# Exploring side-chain changes in a minibinder against 4-oxalocrotonate tautomerase

The target is 4-oxalocrotonate tautomerase from Clostridium.

Target sequence: MVTFVNIKVSKGTTNPDEMDRMMKATKELIIKVLGSSAVTNYFIIDELNPDGWGFDGISMTERNKMEQ

Starting minibinder: DAKNKKIVIDIEADDGTTIELVFDMKLSKDGKKISKFFASVKVNSEKVKVSTSTTKDPYKDKDDGKDYVKVTFTFNVDGKEVSVTQEFKLPEN

Structure prediction before any mutation:
């Protein structure tokens, strides 16, 4: 079984060590949920401009300003 | 800004199974504490009940000397309880 994993974060908020930890933890989850046959996992981490993603109609850039 | 972390993890298996994890964390103004967090899990596009826990105080990783927090997601899939722990680095300034 093959899985494809996409992880989205804002640019500048995640370092390579943190990315490695996220990928390892996510593989452990995949094995627990899908079983030991899910041994091949492709990872892509998208570092997104905070202007280019958000939630509830508010960009991550605008959200950060509101949380001051 | 590093004080607001949103992380979306989308998993798609070749059998068509999907899992999505969303973590949305806010740090305090000094960057030393989690002030707010939200987590959700979807399996095959349907929300499942999730429990989360976080470290109350940051800890220093002994390998890189940097400050981290852990967030653990716990949820049920087909009657089985599963947990995953993600580690997030705190801002250094």
């Amino acid at each position: 079984m093959v899985t494809f994993v996409n992880i989205k974060v804002s640019k500048g908020t995640t370092n390579p060590d943190e990315m490695d930890r996220m990928m390892k933890a996510t593989k452990e989850l995949i094995i627990k949920v899908l079983g030991s046959s899910a041994v091949t996992n492709y990872f892509i981490i998208d570092e997104l401009n905070p202007d280019g993603w958000g939630f509830d109609g508010i960009s991550m850039t605008e959200r950060n300003k509101m949380e001051q | 800004d590093a004080k607001n972390k949103k992380i979306v993890i989308d998993i798609e298996a070749d059998d068509g199974t999907t899992i999505e994890l969303v973590f949305d964390m806010k740090l305090s103004k000094d960057g030393k504490k989690i002030s707010k967090f939200f987590a959700s899990v979807k399996v095959n596009s349907e929300k499942v009940k999730v429990s989360t826990s976080t470290t109350k105080d940051p800890y220093k990783d002994k390998d890189d000397g940097k400050d981290y927090v852990k967030v653990t997601f716990t949820f049920n899939v087909d009657g089985k309880e599963v947990s995953v722990t993600q580690e997030f680095k705190l801002p250094e300034n």

All structures here are computer models, and all effects on binding are predicted from them rather than measured.

## 1. I7E

Replacing binder Ile7 with glutamate leaves predicted binding about the same. At this position in the first strand, both side chains lie against target Val9 and Met22. A charge beside nonpolar groups is often costly, but glutamate's methylene groups may supply enough of the contact that isoleucine makes. The starting sequence remains the working design.

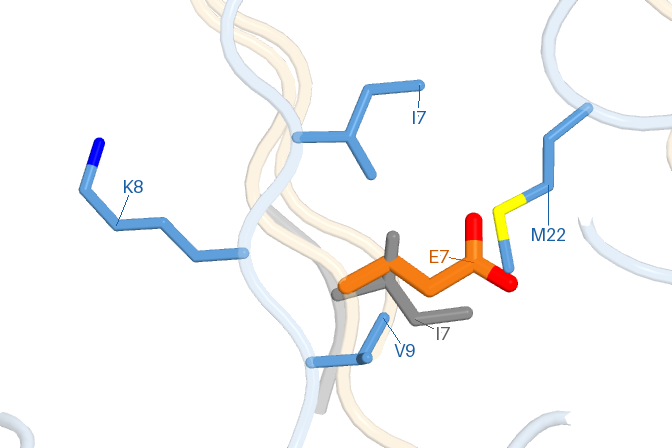
Close-up of I7E, with the old side chain in gray, the new one in orange, and target Ile7, Lys8, Val9 and Met22 in blue. In every panel, a dashed line is a polar contact in that particular model; the text follows the consensus of the predictions, so the two can differ.

## 2. V84K

V84K, in the binder's seventh strand, is computed to be neutral. Valine rests against Ala25 and Leu29 of a target helix, and the longer lysine keeps both while reaching target Thr26. Elsewhere, binder Asp24 loses its salt bridge to target Arg63. Lysine's hydrocarbon stem probably stands in for valine, and the change is not kept.

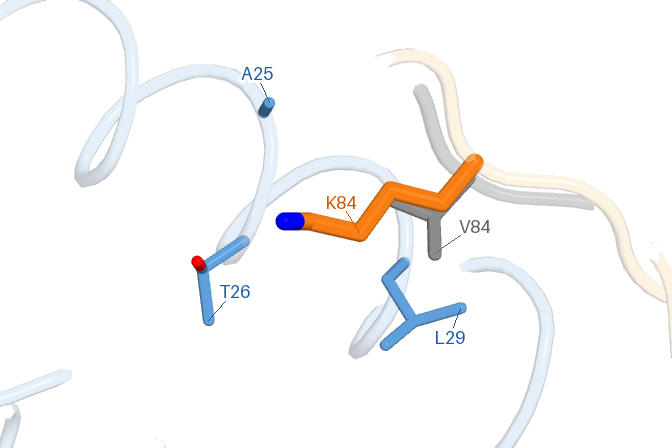
V84K is shown with target Ala25, Thr26 and Leu29.

## 3. D15N and E87W

The variant combining D15N and E87W is predicted to bind about as well as the working design. Binder loop residue 15 touches target Met1 whether it is an acid or an amide. Tryptophan at binder position 87 stays against target Arg21 but cannot form glutamate's salt bridge. Aromatic rings can pair well with arginine, which may compensate. Neither change is carried forward.

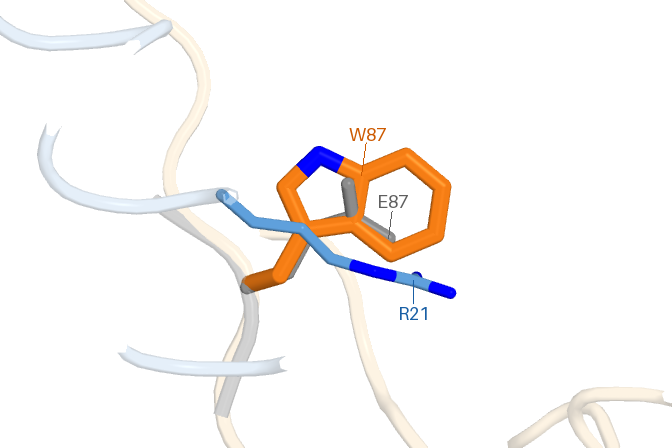
E87W is shown with target Arg21.

## 4. D61T and K89E

Together, D61T and K89E are expected to have little effect on affinity. Threonine at binder position 61 gives up a salt bridge to target Arg21. At binder position 89, glutamate forms a hydrogen bond with target Asn15, which lysine simply leans against, and the backbone hydrogen bond to target Glu18 persists. The gain and loss may cancel, or both may be small. The working design stays as it is.

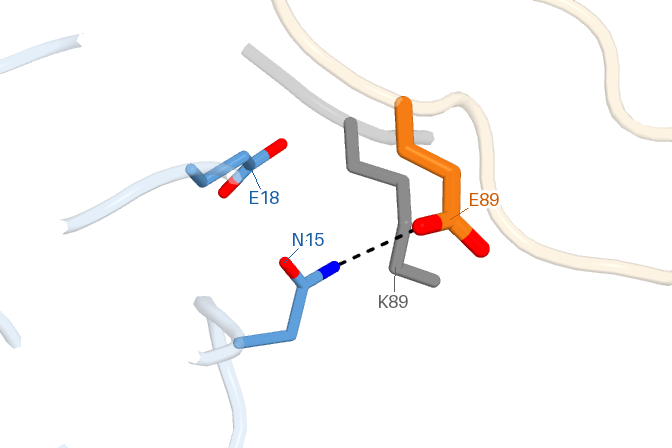
Close-up of K89E with target Asn15 and Glu18.

## 5. N4K and V8I

Predicted binding holds steady when N4K and V8I enter the first strand. Binder Asn4 hydrogen-bonds to target Asn64, whereas lysine forms a salt bridge with target Glu67. Binder Ile8 keeps valine's backbone pairing with target Lys8 and its contact with target Trp53. Because binder Asp24 also loses its bridge to target Arg63, the variant appears to trade polar contacts evenly. Both changes are set aside.

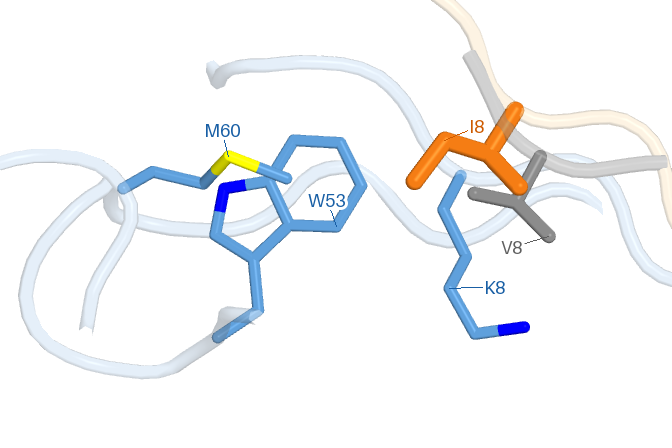
V8I appears with target Lys8, Trp53 and Met60.

## 6. E12N

E12N is predicted neither to improve nor to impair binding. Binder residue 12 pairs with Phe4 of a target strand through backbone atoms, and asparagine preserves that hydrogen bond. Such pairing does not directly involve the side chain, which likely explains the tolerance. The working design keeps glutamate.

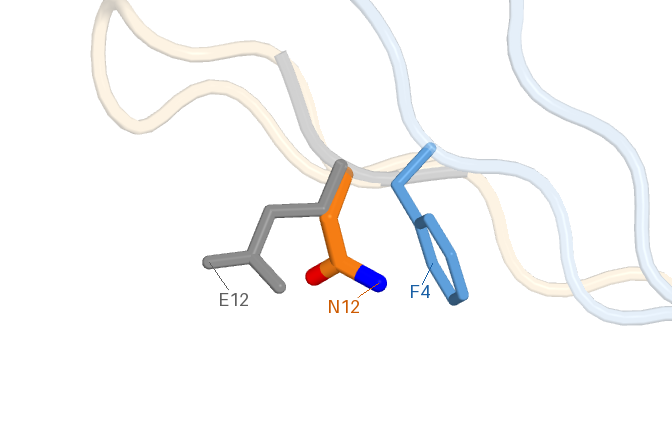
Close-up of E12N with target Phe4.

## 7. N4S

Shortening binder Asn4 to serine makes no clear difference to computed binding. The hydrogen bond to target Asn64 disappears, and serine only grazes target Thr13, Asn64 and Glu67. This suggests that the original bond is worth little, perhaps because water can satisfy the same groups. The change is dropped.

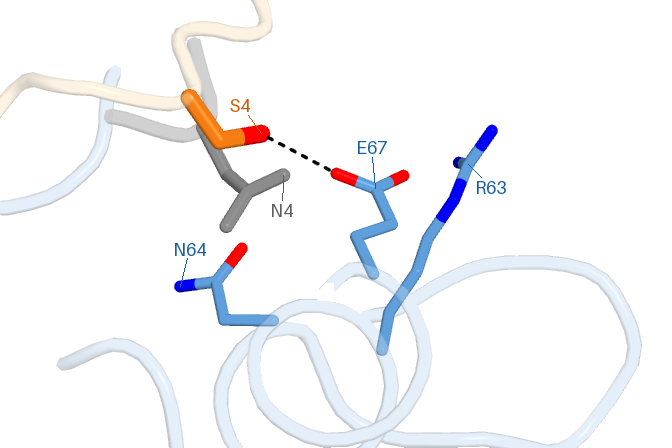
N4S is shown with target Arg63, Asn64 and Glu67.

## 8. K6N and Q86S

The pair K6N and Q86S is computed to be neutral. Binder Lys6 lies across target Trp53, Phe55 and Met60; asparagine lets go of Phe55 but hydrogen-bonds to target Ser10 and Asn64. At binder position 86, serine loses glutamine's hydrogen bond to target Thr26 and hardly reaches target Met22. New bonds at one site may offset lost contact at the other, and neither change is adopted.

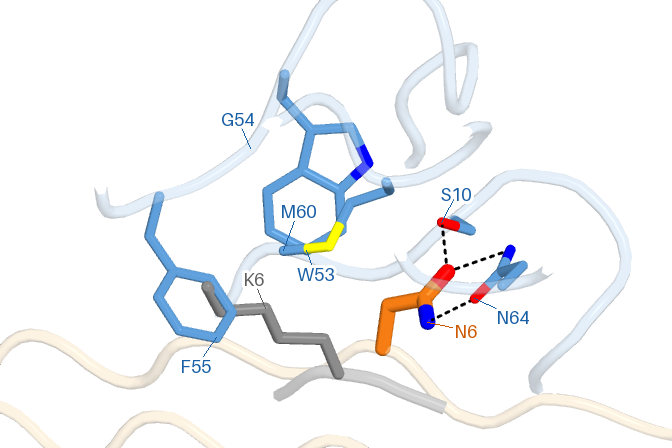
K6N appears with target Ser10, Trp53, Gly54, Phe55, Met60 and Asn64.

## 9. Q86W

With Q86W, expected affinity is essentially unchanged. The binder's new tryptophan keeps the contact with target Met22 and extends to Ala25, but the hydrogen bond to target Thr26 is gone. The broader nonpolar contact may only repay that loss, so bulk alone seems insufficient here. Glutamine stays in the working design.

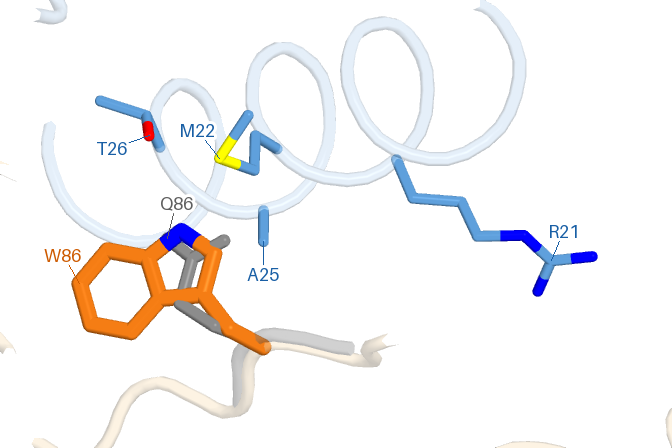
Close-up of Q86W with target Arg21, Met22, Ala25 and Thr26.

## 10. E87Q

The E87Q variant is predicted to bind no better and no worse. Binder residue 87 remains against target Arg21, with a neutral hydrogen bond replacing the salt bridge. Together with the earlier tryptophan variant, this suggests that a negative charge is dispensable at this position. The change is not retained.

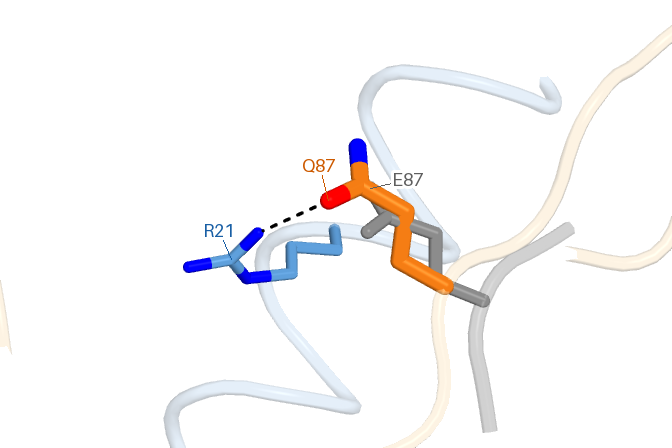
E87Q is drawn with target Arg21.

## 11. V8I

On its own, V8I has no appreciable effect on predicted binding. Binder residue 8 still pairs with the backbone of target Lys8 and touches target Trp53. Valine and isoleucine both branch close to the backbone and suit strands, and the extra carbon finds no new partner. The working design keeps valine.

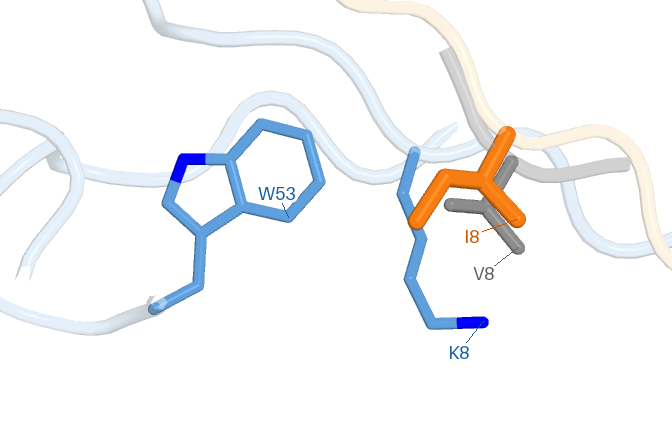
V8I is shown with target Lys8 and Trp53.

## 12. K89F

K89F, in the binder's seventh strand, is predicted to improve binding. Lysine's side chain rests on target Asn15, while phenylalanine spreads across target Thr14, Asn15 and Glu18, where a loop leads into a helix. The backbone hydrogen bond to Glu18 survives. Farther away, binder Ile19 gains contact with target Leu29 and Leu34.

Even polar residues offer carbon surfaces that a flat ring can cover. Since the variant with glutamate here is computed to be neutral, wider coverage is a likelier explanation than simply removing a positive charge. This variant becomes the working design.

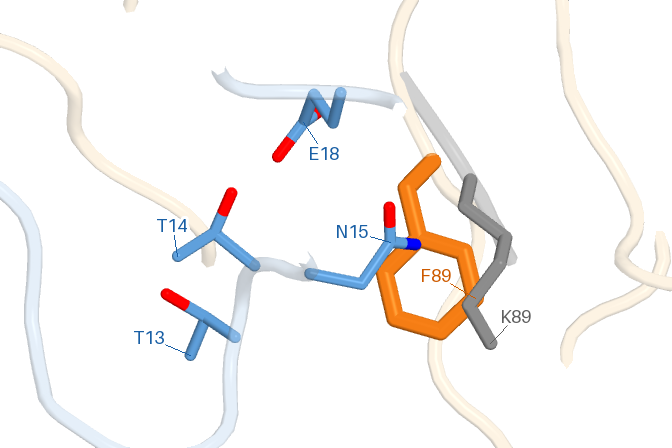
Close-up of K89F with target Thr13, Thr14, Asn15 and Glu18.

## 13. N4V and Q86M

Adding N4V and Q86M is expected to enhance affinity. In the working design, binder Asn4 hydrogen-bonds to target Asn64 and touches Glu67. Valine nestles against target Arg63, Asn64 and Glu67 and bonds to Asn64 through its backbone. At binder position 86, methionine exchanges glutamine's contact with target Met22 for one with Ala25.

Both changes replace an amide with a nonpolar group, which may lower the cost of shedding water, and valine also favors strands. Neither is tested alone, so the credit belongs to the pair. Both join K89F in the working design.

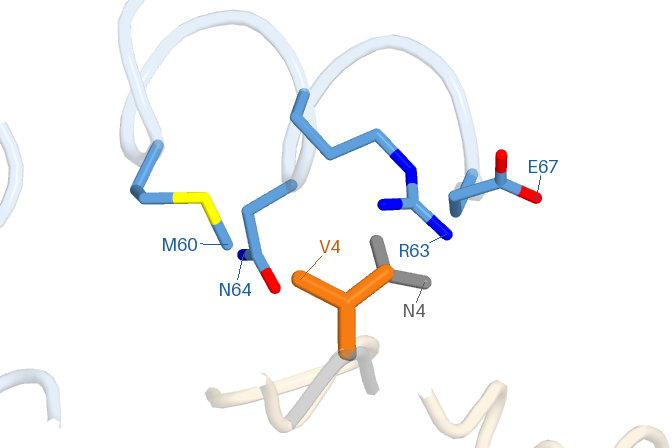
N4V appears with target Met60, Arg63, Asn64 and Glu67.

## 14. K70E and E87D

K70E with E87D is computed to be on a par with the updated working design. Binder residue 70 has no lasting contact with the target in either form. The shorter aspartate at binder position 87 keeps the salt bridge to target Arg21 but no longer lies along it. Binder Tyr59 gains a hydrogen bond to that arginine as binder Asp64 loses a bridge to it, suggesting interchangeable partners. The pair is not kept.

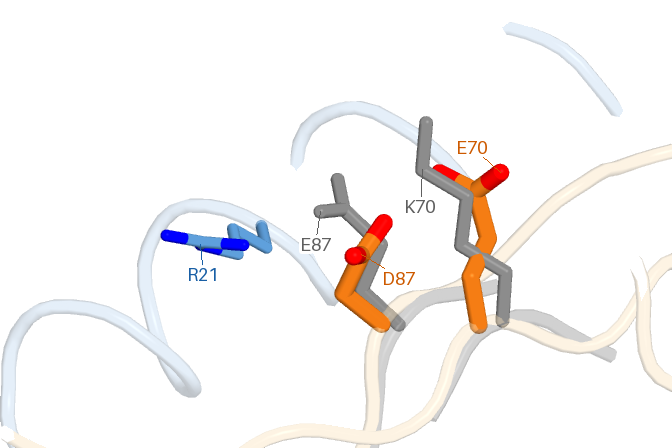
E87D and K70E are shown with target Arg21.

## 15. D1S and K6L

Introducing D1S and K6L leaves expected affinity about where it is. At the binder's first position, serine loses a backbone hydrogen bond to target Asn64. Leucine at binder position 6 removes a positive charge near target Arg63 and still meets target Trp53 and Met60, though not Phe55. Any relief from repulsion may be offset by the lost contacts. The working design is unchanged.

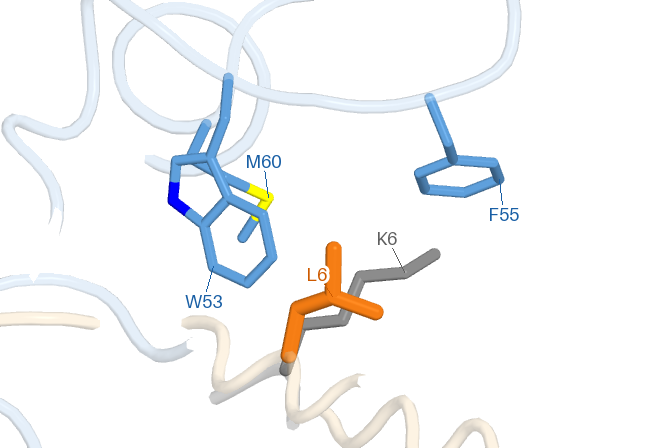
Close-up of K6L with target Trp53, Phe55 and Met60.

## 16. I11V

Trimming binder Ile11 to valine is predicted to make little difference to binding. Isoleucine spans Thr3 and Val5 in the target's strand and Thr26 and Ile30 in its helix. Valine keeps all but Thr26, apparently preserving enough of the nonpolar fit. Isoleucine is retained.

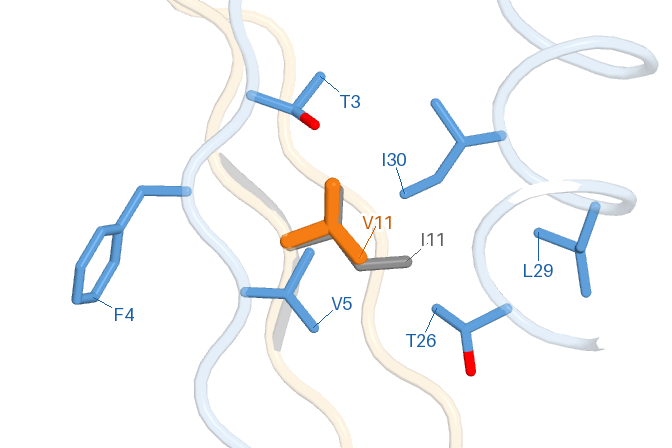
I11V is drawn with target Thr3, Phe4, Val5, Thr26, Leu29 and Ile30.

## 17. K3L

K3L, in the binder's opening loop, is computed to be neither favorable nor unfavorable. Lysine sits against target Asn64 and Glu67, with a backbone hydrogen bond to the former, whereas leucine touches target Thr13 instead. This end of the binder may have several comparable resting places. The change is set aside.

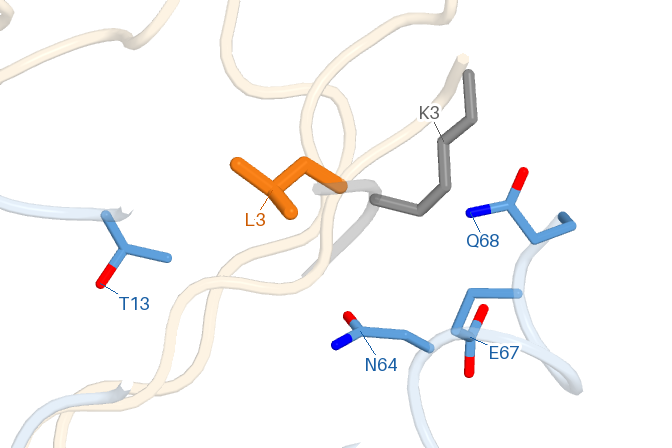
K3L appears with target Thr13, Asn64, Glu67 and Gln68.

## 18. K3R and V84I

A variant carrying K3R and V84I is predicted to bind much like the working design. Arginine at binder position 3 keeps the charge but only brushes target Asn64 and Glu67. Isoleucine at binder position 84 holds target Leu29, leaves Ala25 and reaches Glu28 and Lys32. Contact seems to shift along the helix without a net benefit for the pair, and neither change is adopted.

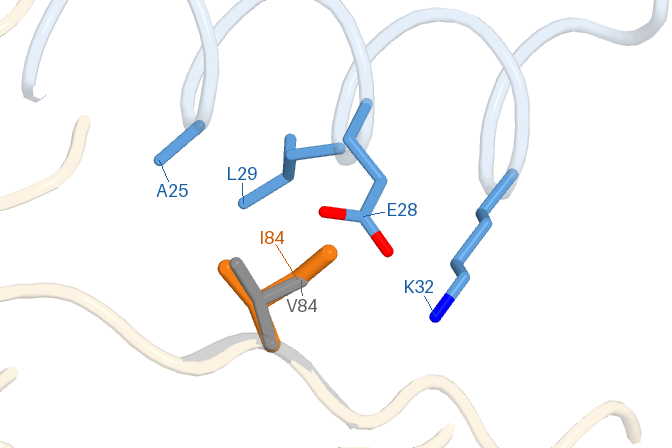
V84I is shown with target Ala25, Glu28, Leu29 and Lys32.

## 19. D64S

Computed binding is about the same with D64S. Binder Asp64 forms a salt bridge with target Arg21 but also sits near the negative charge of target Asp17. Serine makes no persistent target contact, so an attraction and a repulsion vanish together and may cancel. The working design keeps aspartate.

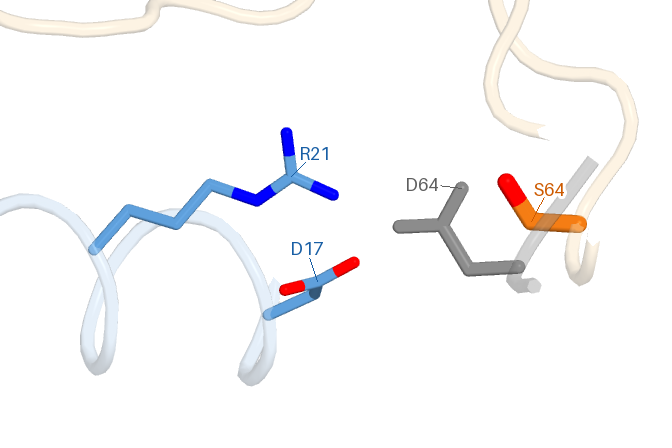
Close-up of D64S with target Asp17 and Arg21.

## The resulting design

The best design is variant 13, which carries N4V, Q86M and K89F and is predicted to bind far better than the starting minibinder.

Final sequence: DAKVKKIVIDIEADDGTTIELVFDMKLSKDGKKISKFFASVKVNSEKVKVSTSTTKDPYKDKDDGKDYVKVTFTFNVDGKEVSVTMEFFLPEN

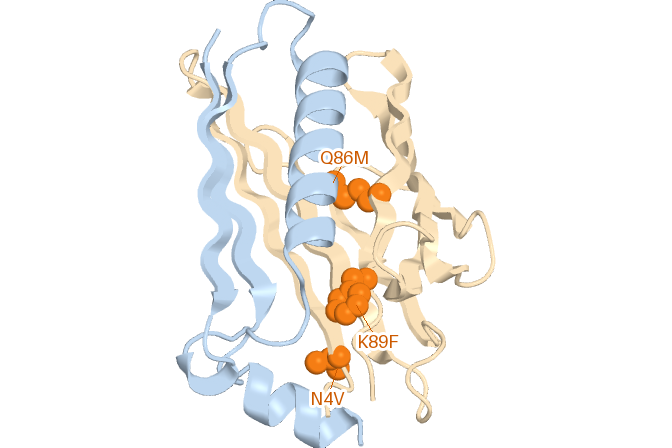
The whole final complex, with the target in pale blue, the binder in pale orange, and side chains that differ from the start as orange spheres.

## What this target wants from a binder

The predictions favor a binder that pairs with the target's strand and covers the neighboring helix. Binder Val8, Asp10, Glu12 and Asp14 make backbone hydrogen bonds to target Lys8, Asn6, Phe4 and Val2, while binder Ile7, Ile9 and Ile11 supply nonpolar contact. Binder Ile19, Leu21, Phe73, Phe75, Val77, Val82 and Val84 form a hydrophobic surface around target Leu29 and Val33. Most of these positions are never varied, so their importance is inferred from the models.

The predicted gains come from replacing polar side chains with nonpolar ones. Binder position 89 favors an aromatic ring against the target's stretch from Thr13 to Glu18. Valine at binder position 4, against target Arg63, Asn64 and Glu67, is favored in combination with methionine at position 86, against target Ala25.

No variant is predicted to bind clearly worse, so the things to avoid are changes that bring no evident return. These include reshuffling charges around target Arg21, exchanging one polar contact for another near target Asn64, and making conservative swaps where the backbone does the bonding. Hydrophobicity alone is also no guarantee, as tryptophan at binder position 86 and leucine at position 3 show. The predictions favor nonpolar side chains that fit the local surface while the strand pairing stays intact.